# Designing a minibinder against a DUF4158 domain-containing protein

The target is a DUF4158 domain-containing protein from Actinomycetes.

Target sequence: MHIDELVEHWTILDEERDLIAGKRDATRLGFAILLKFYTQHGRFPRGRSEPPEDVVEHVAKQVRVPASELGFYEWSGSTIEYHRSQMSRTMTTSTPASWR

Starting binder sequence: SNLSEEEEEEALQAEMDFQLITPGAAEAESPEDARNFLNYLLRVAGGKMSPKMVRRIRAVIAALS

Here is the predicted structure of the unmutated complex.
């Protein structure tokens, strides 16, 4: 991706920094990527591999978290098929366990 | 069928998005932070959302009030 596109579309804005401020490590990096991806596409990524590597590196530098931490972030996209499979066998309407 | 493959994929994407929005809001340190996150998404990406997604996000915001 061109550097102008990285700067224009993938720079974390001050208001967005406020949204990220309470998060750490893998959660901070993963949340920041999800946030910026959504603002660009109007949807979340389908999985960890959809955001380009240079985007991940650009965001990682800005939140001061190593890009490798993304591997530890739980993606609902990677768990949706699991949850749908479980929900078809059970009559649950609740959100995932992260609702606490 | 009543739904094309594209329409089925869009419906799955919308449900996946809503499940990610819900954990993102729950990872917020307060209901106020969760509301701020959701309101931000509506402001900057609302034009890219389906009307159904907008209504769902607003319902979550109301529930956090």
């Amino acid at each position: 991706m061109h550097i102008d596109e990285l700067v224009e579309h993938w720079t974390i804005l001050d208001e967005e920094r406020d949204l990220i401020a309470g998060k750490r490590d893998a959660t901070r990096l993963g949340f920041a990527i999800l946030l910026k991806f959504y603002t660009q596409h109007g949807r979340f990524p389908r999985g960890r591999s959809e955001p380009p590597e240079d985007v991940v590196e650009h965001v990682a530098k800005q939140v001061r978290v190593p890009a490798s931490e993304l591997g530890f972030y739980e993606w609902s996209g990677s768990t949706i098929e699991y949850h749908r499979s479980q929900m078809s066998r059970t009559m649950t309407t609740s959100t995932p366990a992260s609702w606490r | 069928s009543n739904l094309s493959e594209e329409e089925e994929e869009e419906a799955l994407q919308a449900e996946m998005d809503f499940q990610l929005i819900t954990p993102g809001a729950a990872e917020a340190e307060s209901p106020e932070d969760a509301r701020n996150f959701l309101n931000y998404l509506l402001r900057v990406a609302g034009g890219k959302m389906s009307p159904k997604m907008v209504r769902r996000i607003r319902a979550v915001i109301a529930a956090l009030s």

All structures and binding changes described here are computational predictions, not experimental observations.

## The hydrophobic patch around target Phe31 and its flanks

The first variant combines the binder swaps Gly24Leu in helix 1 and Asp33Gln in helix 2, and it far outperforms the starting design in silico. Gly24 only grazes target Phe31, whereas leucine rests against Phe31, Leu34 and Phe44, probably burying exposed nonpolar surface. Asp33 has no stable partner, while glutamine hydrogen bonds to the target backbone at Asp18, Leu19 and Ala21. Either swap could supply the gain, and both carry forward in the current lead.

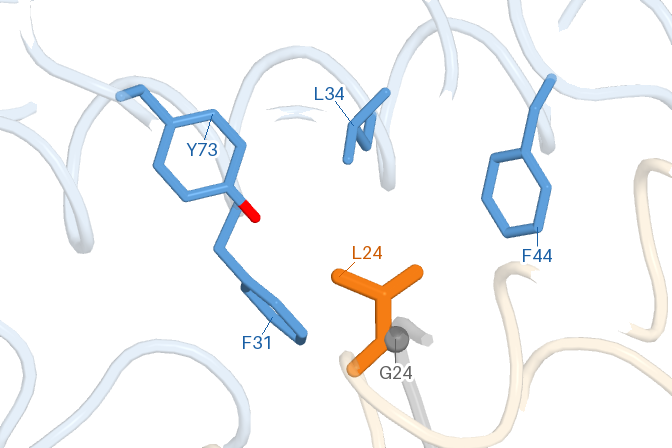
Gly24Leu beside target Phe31, Leu34 and Phe44, with the old side chain gray, the new one orange and target residues blue. These views use one predicted model apiece and draw its polar contacts as dashes; the text goes by what most predictions agree on, which may be fewer bonds.

With Leu24Ile and Met49Ala, predicted affinity is much lower than for the current lead. Ile24 keeps target Phe31 but loses Leu34 and Phe44, suggesting that branching close to the backbone suits this patch poorly. In the loop after helix 2, alanine hardly reaches target Tyr38, which Met49 covers, and binder Lys48 loses target Gly42. Neither swap is kept.

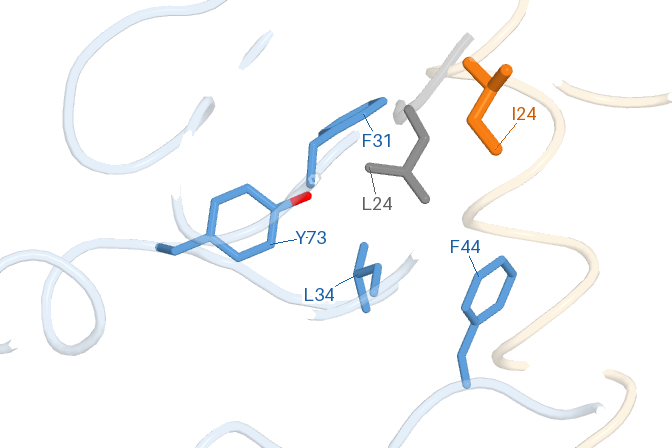
Leu24Ile with target Phe31, Leu34, Phe44 and Tyr73.

The variant carrying Leu12Ile, Pro23Lys and Phe37Lys is expected to be a much weaker binder. In helix 1, Ile12 retains leucine's contacts with target Arg84 and Met87, and position 23 stays off the interface. The likelier cause lies in helix 2, where Phe37 lies against target Phe31 and Leu35 but lysine meets only Leu19. This trades an aromatic ring for a charge in hydrophobic surroundings.

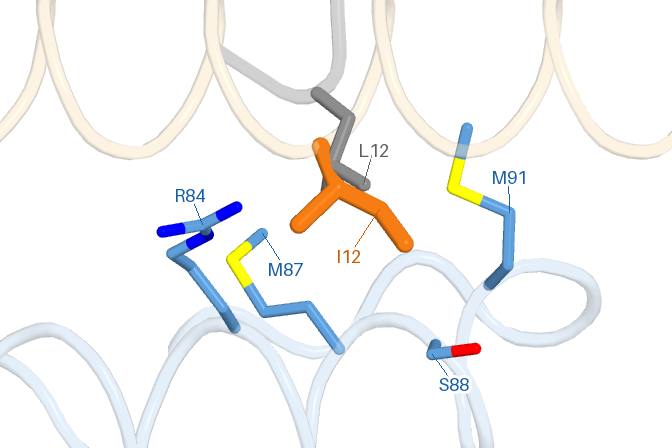
Leu12Ile near target Arg84, Met87, Ser88 and Met91.

Glu9Tyr, Glu27Trp and Ala45Gln together underperform the current lead in silico. In helix 1, Tyr9 gains a hydrogen bond to target Arg46, and Trp27 exchanges a backbone hydrogen bond to target Lys23 for contact with Tyr73. In helix 2, Gln45 keeps target Tyr38 and adds Gly42 and a bond to the Thr39 backbone, while binder Lys48 loses target Gln40 and Gly42. These mixed changes do not clearly explain the decline.

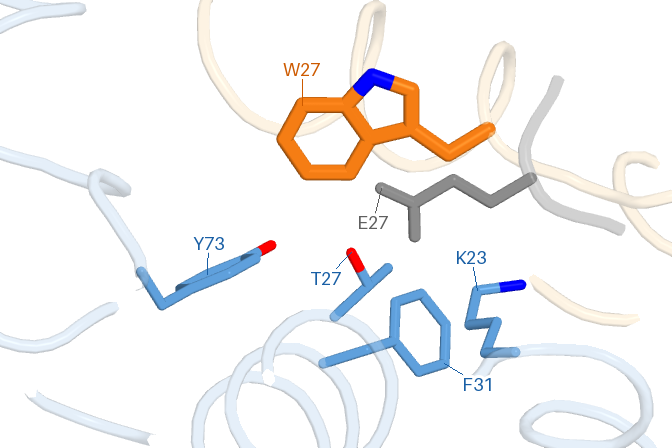
Glu27Trp with target Lys23, Thr27, Phe31 and Tyr73.

When Glu27Trp comes with Gln19Phe and Phe37Tyr, predicted affinity is far lower. Here Trp27 keeps the backbone bond to target Lys23 and leans on Thr27 and Phe31. Phe19 settles against target His83, which glutamine only brushes, and Tyr37 adds target Leu19 to Phe31 and Leu35. The contacts do not account for the loss, though burying the tyrosine hydroxyl in a nonpolar site could be costly.

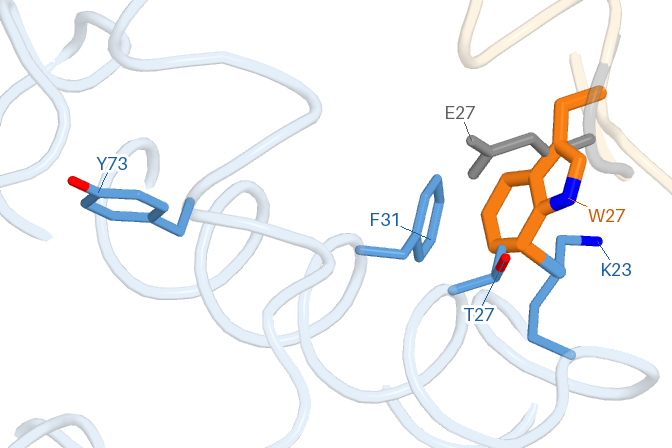
Glu27Trp among target Lys23, Thr27, Phe31 and Tyr73.

A variant with Met16Val, Leu24Tyr and Lys48Arg underperforms by a wide margin in silico. Tyr24 touches target Phe31 and Leu34 but loses Phe44, so its rigid ring may fit less well than leucine. In helix 1, Val16 keeps target Ile80 and His83 and adds Met87. In helix 2, Arg48 adds a bond to the target's Thr39 backbone but leaves Gly42. No single swap can be assigned the loss.

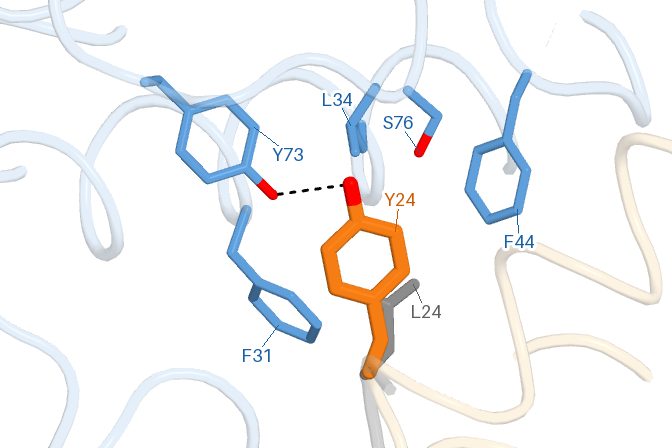
Leu24Tyr beside target Phe31, Leu34, Phe44, Tyr73 and Ser76.

## Binder helix 2 and the target surface from Glu15 to Gly42

Pairing Gln33Arg with Leu41Ile is expected to give a weaker binder than the current lead. Arg33 holds target Ala21 but lacks glutamine's hydrogen bonds to the Asp18 and Leu19 backbone. A compact amide, able to both donate and accept, may match this stretch better than arginine. Ile41 meets target Tyr38 as leucine does, although a cost from its altered shape cannot be excluded.

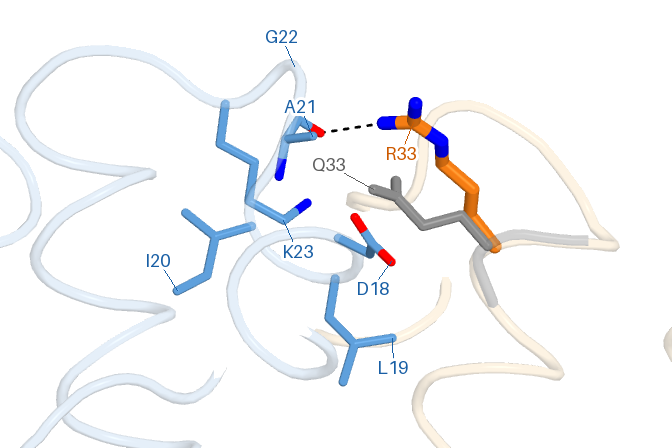
Gln33Arg along the target segment from Asp18 to Lys23.

Predicted affinity is lower for Tyr40Phe with Arg43Glu. Phe40 stays against target Leu19 and Leu35 but has no hydroxyl to bond with Glu16. Reversing the charge at binder position 43 removes the salt bridge to target Glu15 and leaves no lasting contact. An acid plausibly suits this acidic edge poorly, but the effects of the swaps are not separated.

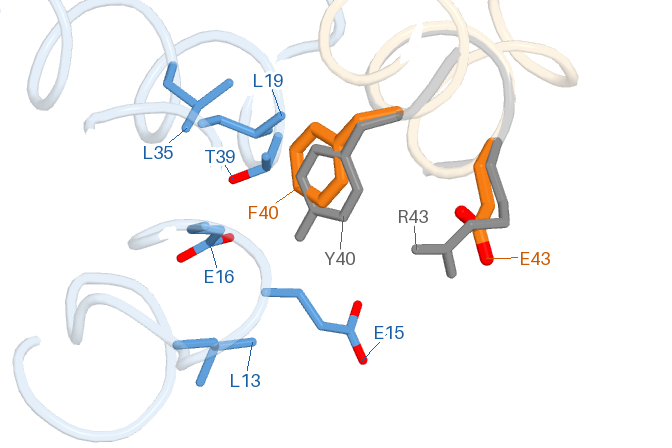
Tyr40Phe and Arg43Glu with target Glu15, Glu16, Leu19, Leu35 and Thr39.

Met16Phe plus Tyr40Arg underperforms heavily in silico. In the current lead, Met16 contacts target Ile80 and His83, and Tyr40 spans target Glu15, Glu16, Leu19 and Leu35. The variant cannot be placed reliably on the target, so its contacts are unknown. A charge beside the leucines or a bulky ring in helix 1 might disturb the fit.

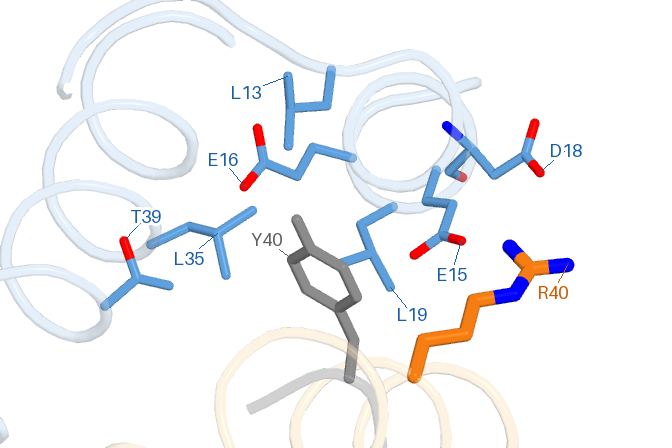
Tyr40Arg with target Glu15, Glu16, Asp18, Leu19 and Leu35.

Glu9Met and Lys48Leu leave predicted affinity about the same. Glu9 only skims target Arg84, and methionine finds no regular partner. Leu48 replaces a hydrogen bond to the target's Gln40 backbone with packing against His41, while keeping Gly42. Both positions appear tolerant, unless opposing effects cancel, and the current lead is unchanged.

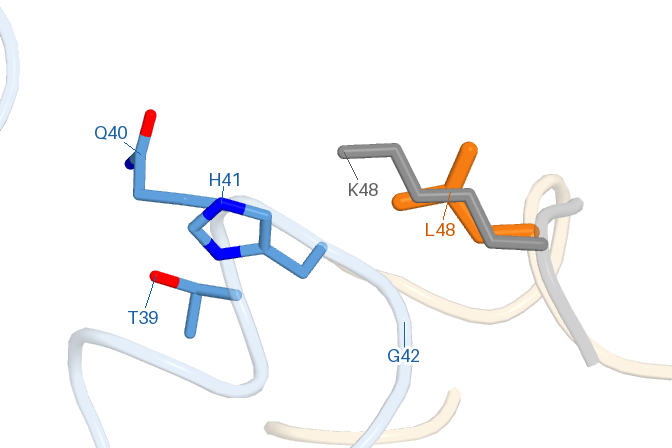
Lys48Leu near target Thr39, Gln40, His41 and Gly42, with the old binder laid onto the new pose.

Ala28Leu and Phe37Gly are expected to make a far weaker binder. From the loop before helix 2, Leu28 reaches target Leu19 and Phe31, which alanine does not. Gly37, however, gives up target Phe31 and Leu35, and binder Gln33 and Tyr40 also lose contacts. Glycine probably leaves a cavity and loosens the helix, and the new leucine does not appear to compensate.

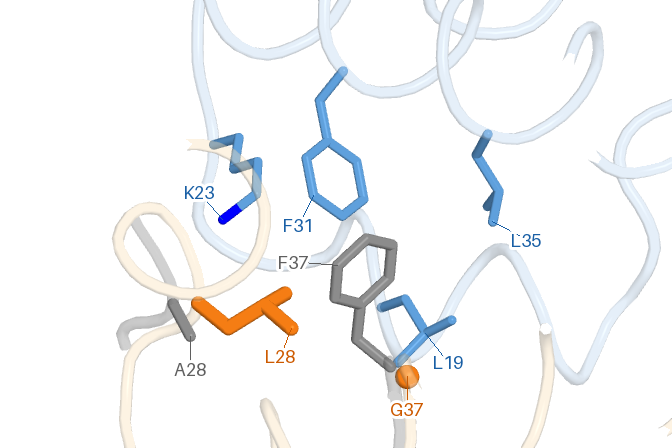
Phe37Gly and Ala28Leu with target Leu19, Lys23, Phe31 and Leu35.

The combination of Gln33Asp, Tyr40Phe and Val44Arg underperforms in silico. Restoring aspartate at position 33 removes the hydrogen bonds to the target backbone, and binder Glu29 loses target Gly22. Phe40 again keeps its hydrophobic contacts without bonding to target Glu16. Arg44 lies against target Thr39, as valine does, and forms no salt bridge. Losing Gln33 is a plausible cause, though not an isolated one.

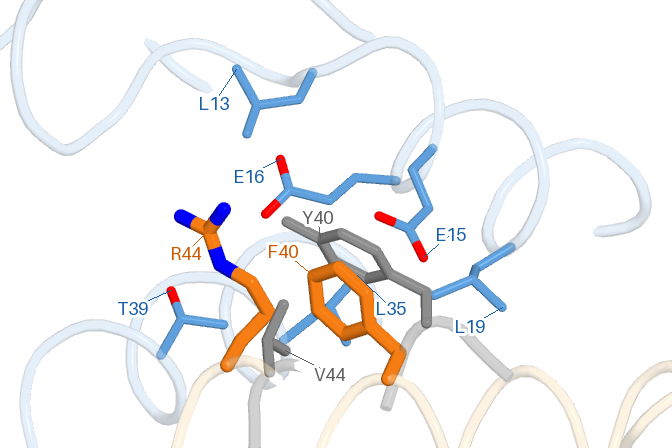
Tyr40Phe and Val44Arg beside target Glu15, Glu16, Leu19, Leu35 and Thr39.

With Gln13Arg, Ala14Glu and Tyr40Leu, predicted affinity is higher. Leu40 keeps target Leu19 and Leu35 while letting go of Glu15 and Glu16, which suggests that neither the ring nor its hydrogen bond is essential. In helix 1, Arg13 contacts target Arg43 as glutamine does, and position 14 remains unengaged. Elsewhere, binder Gln33 gains packing with target Leu19, while binder Met49 loses target Tyr38. The contacts single out no cause, and all three swaps enter the current lead.

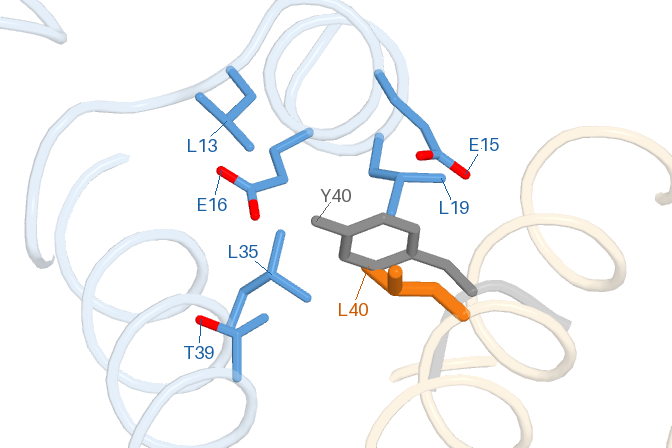
Tyr40Leu with target Glu15, Glu16, Leu19, Leu35 and Thr39.

## The target loop at Gly22 and Lys23 and the neighbouring helix

Leu24Ala, Glu29Asp and Gln33Glu together fall far below the current lead in predicted affinity. No dependable bound arrangement emerges, so only the old contacts offer clues. Alanine is probably too short to span target Phe31, Leu34 and Phe44, and glutamate cannot donate hydrogen bonds to backbone carbonyls as glutamine can. Asp29 also shortens the binder loop side chain that meets target Gly22.

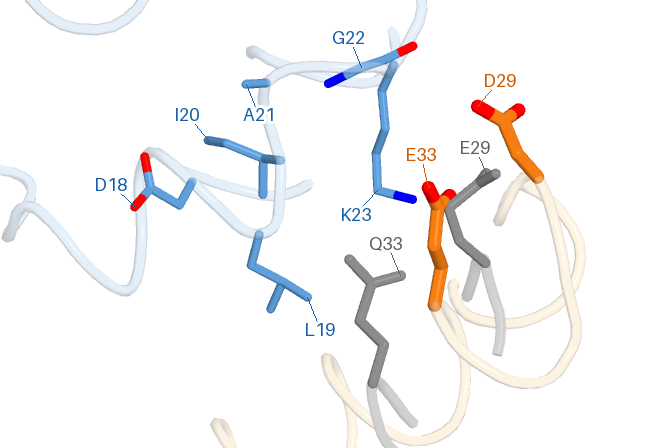
Gln33Glu and Glu29Asp along target Asp18 to Lys23.

The variant with Glu29Ala and Gln33Thr greatly underperforms in silico. Ala29 loses target Gly22, and Thr33, apparently too short, makes none of glutamine's backbone hydrogen bonds. The binder shifts, and its Asp17 gains a salt bridge to target Arg46, but its Leu24 leaves target Phe44 and its Glu27 loses target Lys23. The replaced residues may therefore help to position the wider interface.

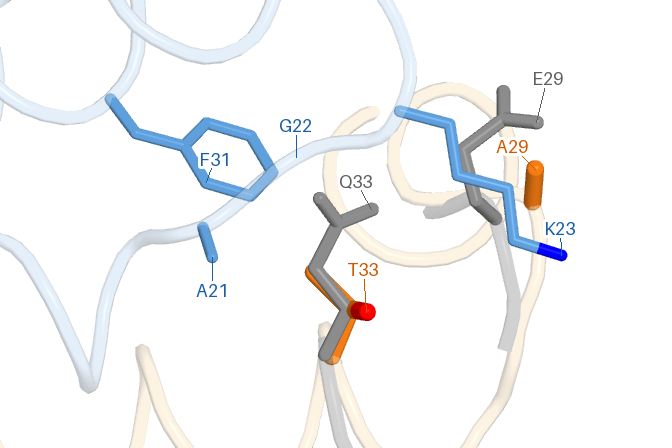
Gln33Thr and Glu29Ala near target Ala21, Gly22, Lys23 and Phe31, with the old binder laid onto the new pose.

Glu27Asp with Val44Lys is expected to give a stronger binder. Asp27 forms a salt bridge with target Lys23 in place of a backbone hydrogen bond. Lys44 preserves valine's contact with target Thr39 and adds a salt bridge to Glu15. The binder moves, with its Asp17 gaining target Tyr38 but losing Arg43 and a bond to the Phe44 backbone, and its Gln33 releasing target Asp18. Better charge pairing at either site may explain the gain, and both swaps join the current lead.

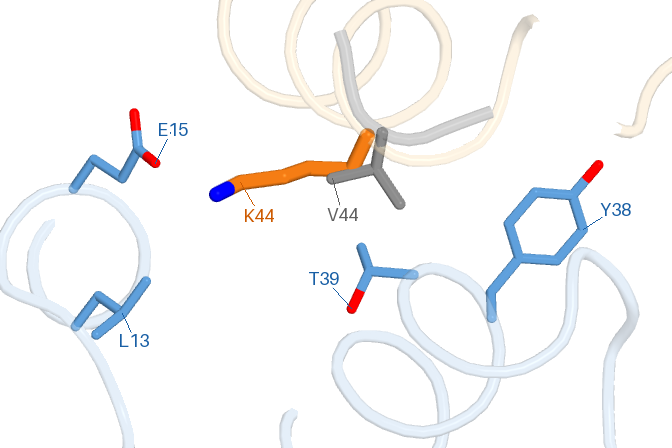
Val44Lys with target Leu13, Glu15, Tyr38 and Thr39.

Predicted affinity is lower with Ala25Val, Glu29Tyr and Leu40Ile. Each swap gives up a target contact: Val25 in helix 1 loses Trp99, Tyr29 loses Gly22, and Ile40 loses Leu35 while keeping Glu15. As the pose changes, binder Lys44 gains a salt bridge to target Glu16 but approaches the like-charged Lys36. Lost packing and repulsion could both contribute, and these swaps are dropped.

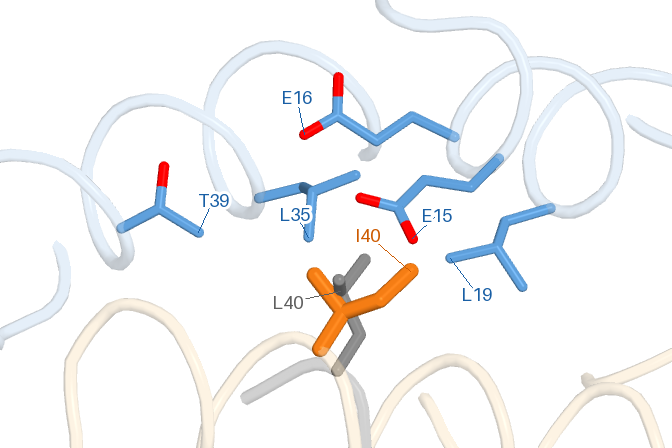
Leu40Ile beside target Glu15, Glu16, Leu19, Leu35 and Thr39.

## The whole interface

The best design overall carries Gln13Arg, Ala14Glu, Gly24Leu, Glu27Asp, Asp33Gln, Tyr40Leu and Val44Lys. It far outperforms the starting design in silico, and its interface is predicted with confidence.

Final binder sequence: SNLSEEEEEEALREEMDFQLITPLAADAESPEQARNFLNLLLRKAGGKMSPKMVRRIRAVIAALS

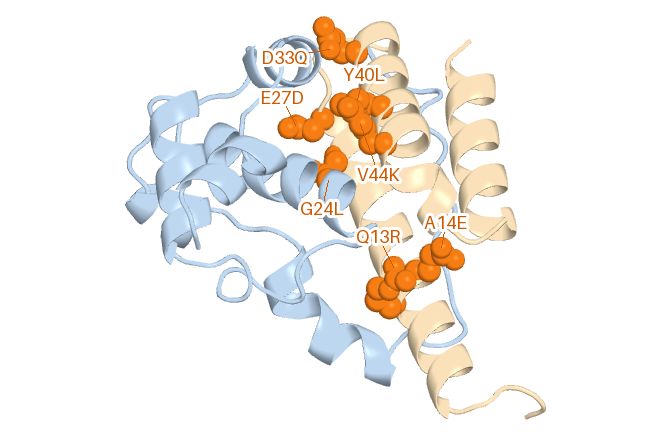
The final complex, with the target pale blue, the binder pale orange and side chains that differ from the start as orange spheres.

The predictions favor a hydrophobic centre, with binder Leu24 against target Leu34 and Phe44, binder Phe37 against target Leu19, Phe31 and Leu35, and binder Leu40 against target Leu35. The binder's Leu20 and Ile21 also cover target Phe44, while its Leu41, Ala45 and Met49 surround target Tyr38.

At the rim, they favor complementary charges: binder Asp27 for target Lys23, and binder Arg43 and Lys44 for target Glu15. Binder Glu29 is retained beside target Gly22. Glutamine is preferred at binder position 33, probably for its backbone hydrogen bonding, although it is not among the steady contacts of the final complex. Binder positions 9 and 48 seem more forgiving.

Because the swaps come in groups, preferences at single positions remain inferences. With that caution, the predictions argue against isoleucine, alanine or tyrosine at binder position 24, lysine, glycine or tyrosine at 37, arginine or isoleucine at 40, an acid at 43, and replacing Glu29 or Gln33.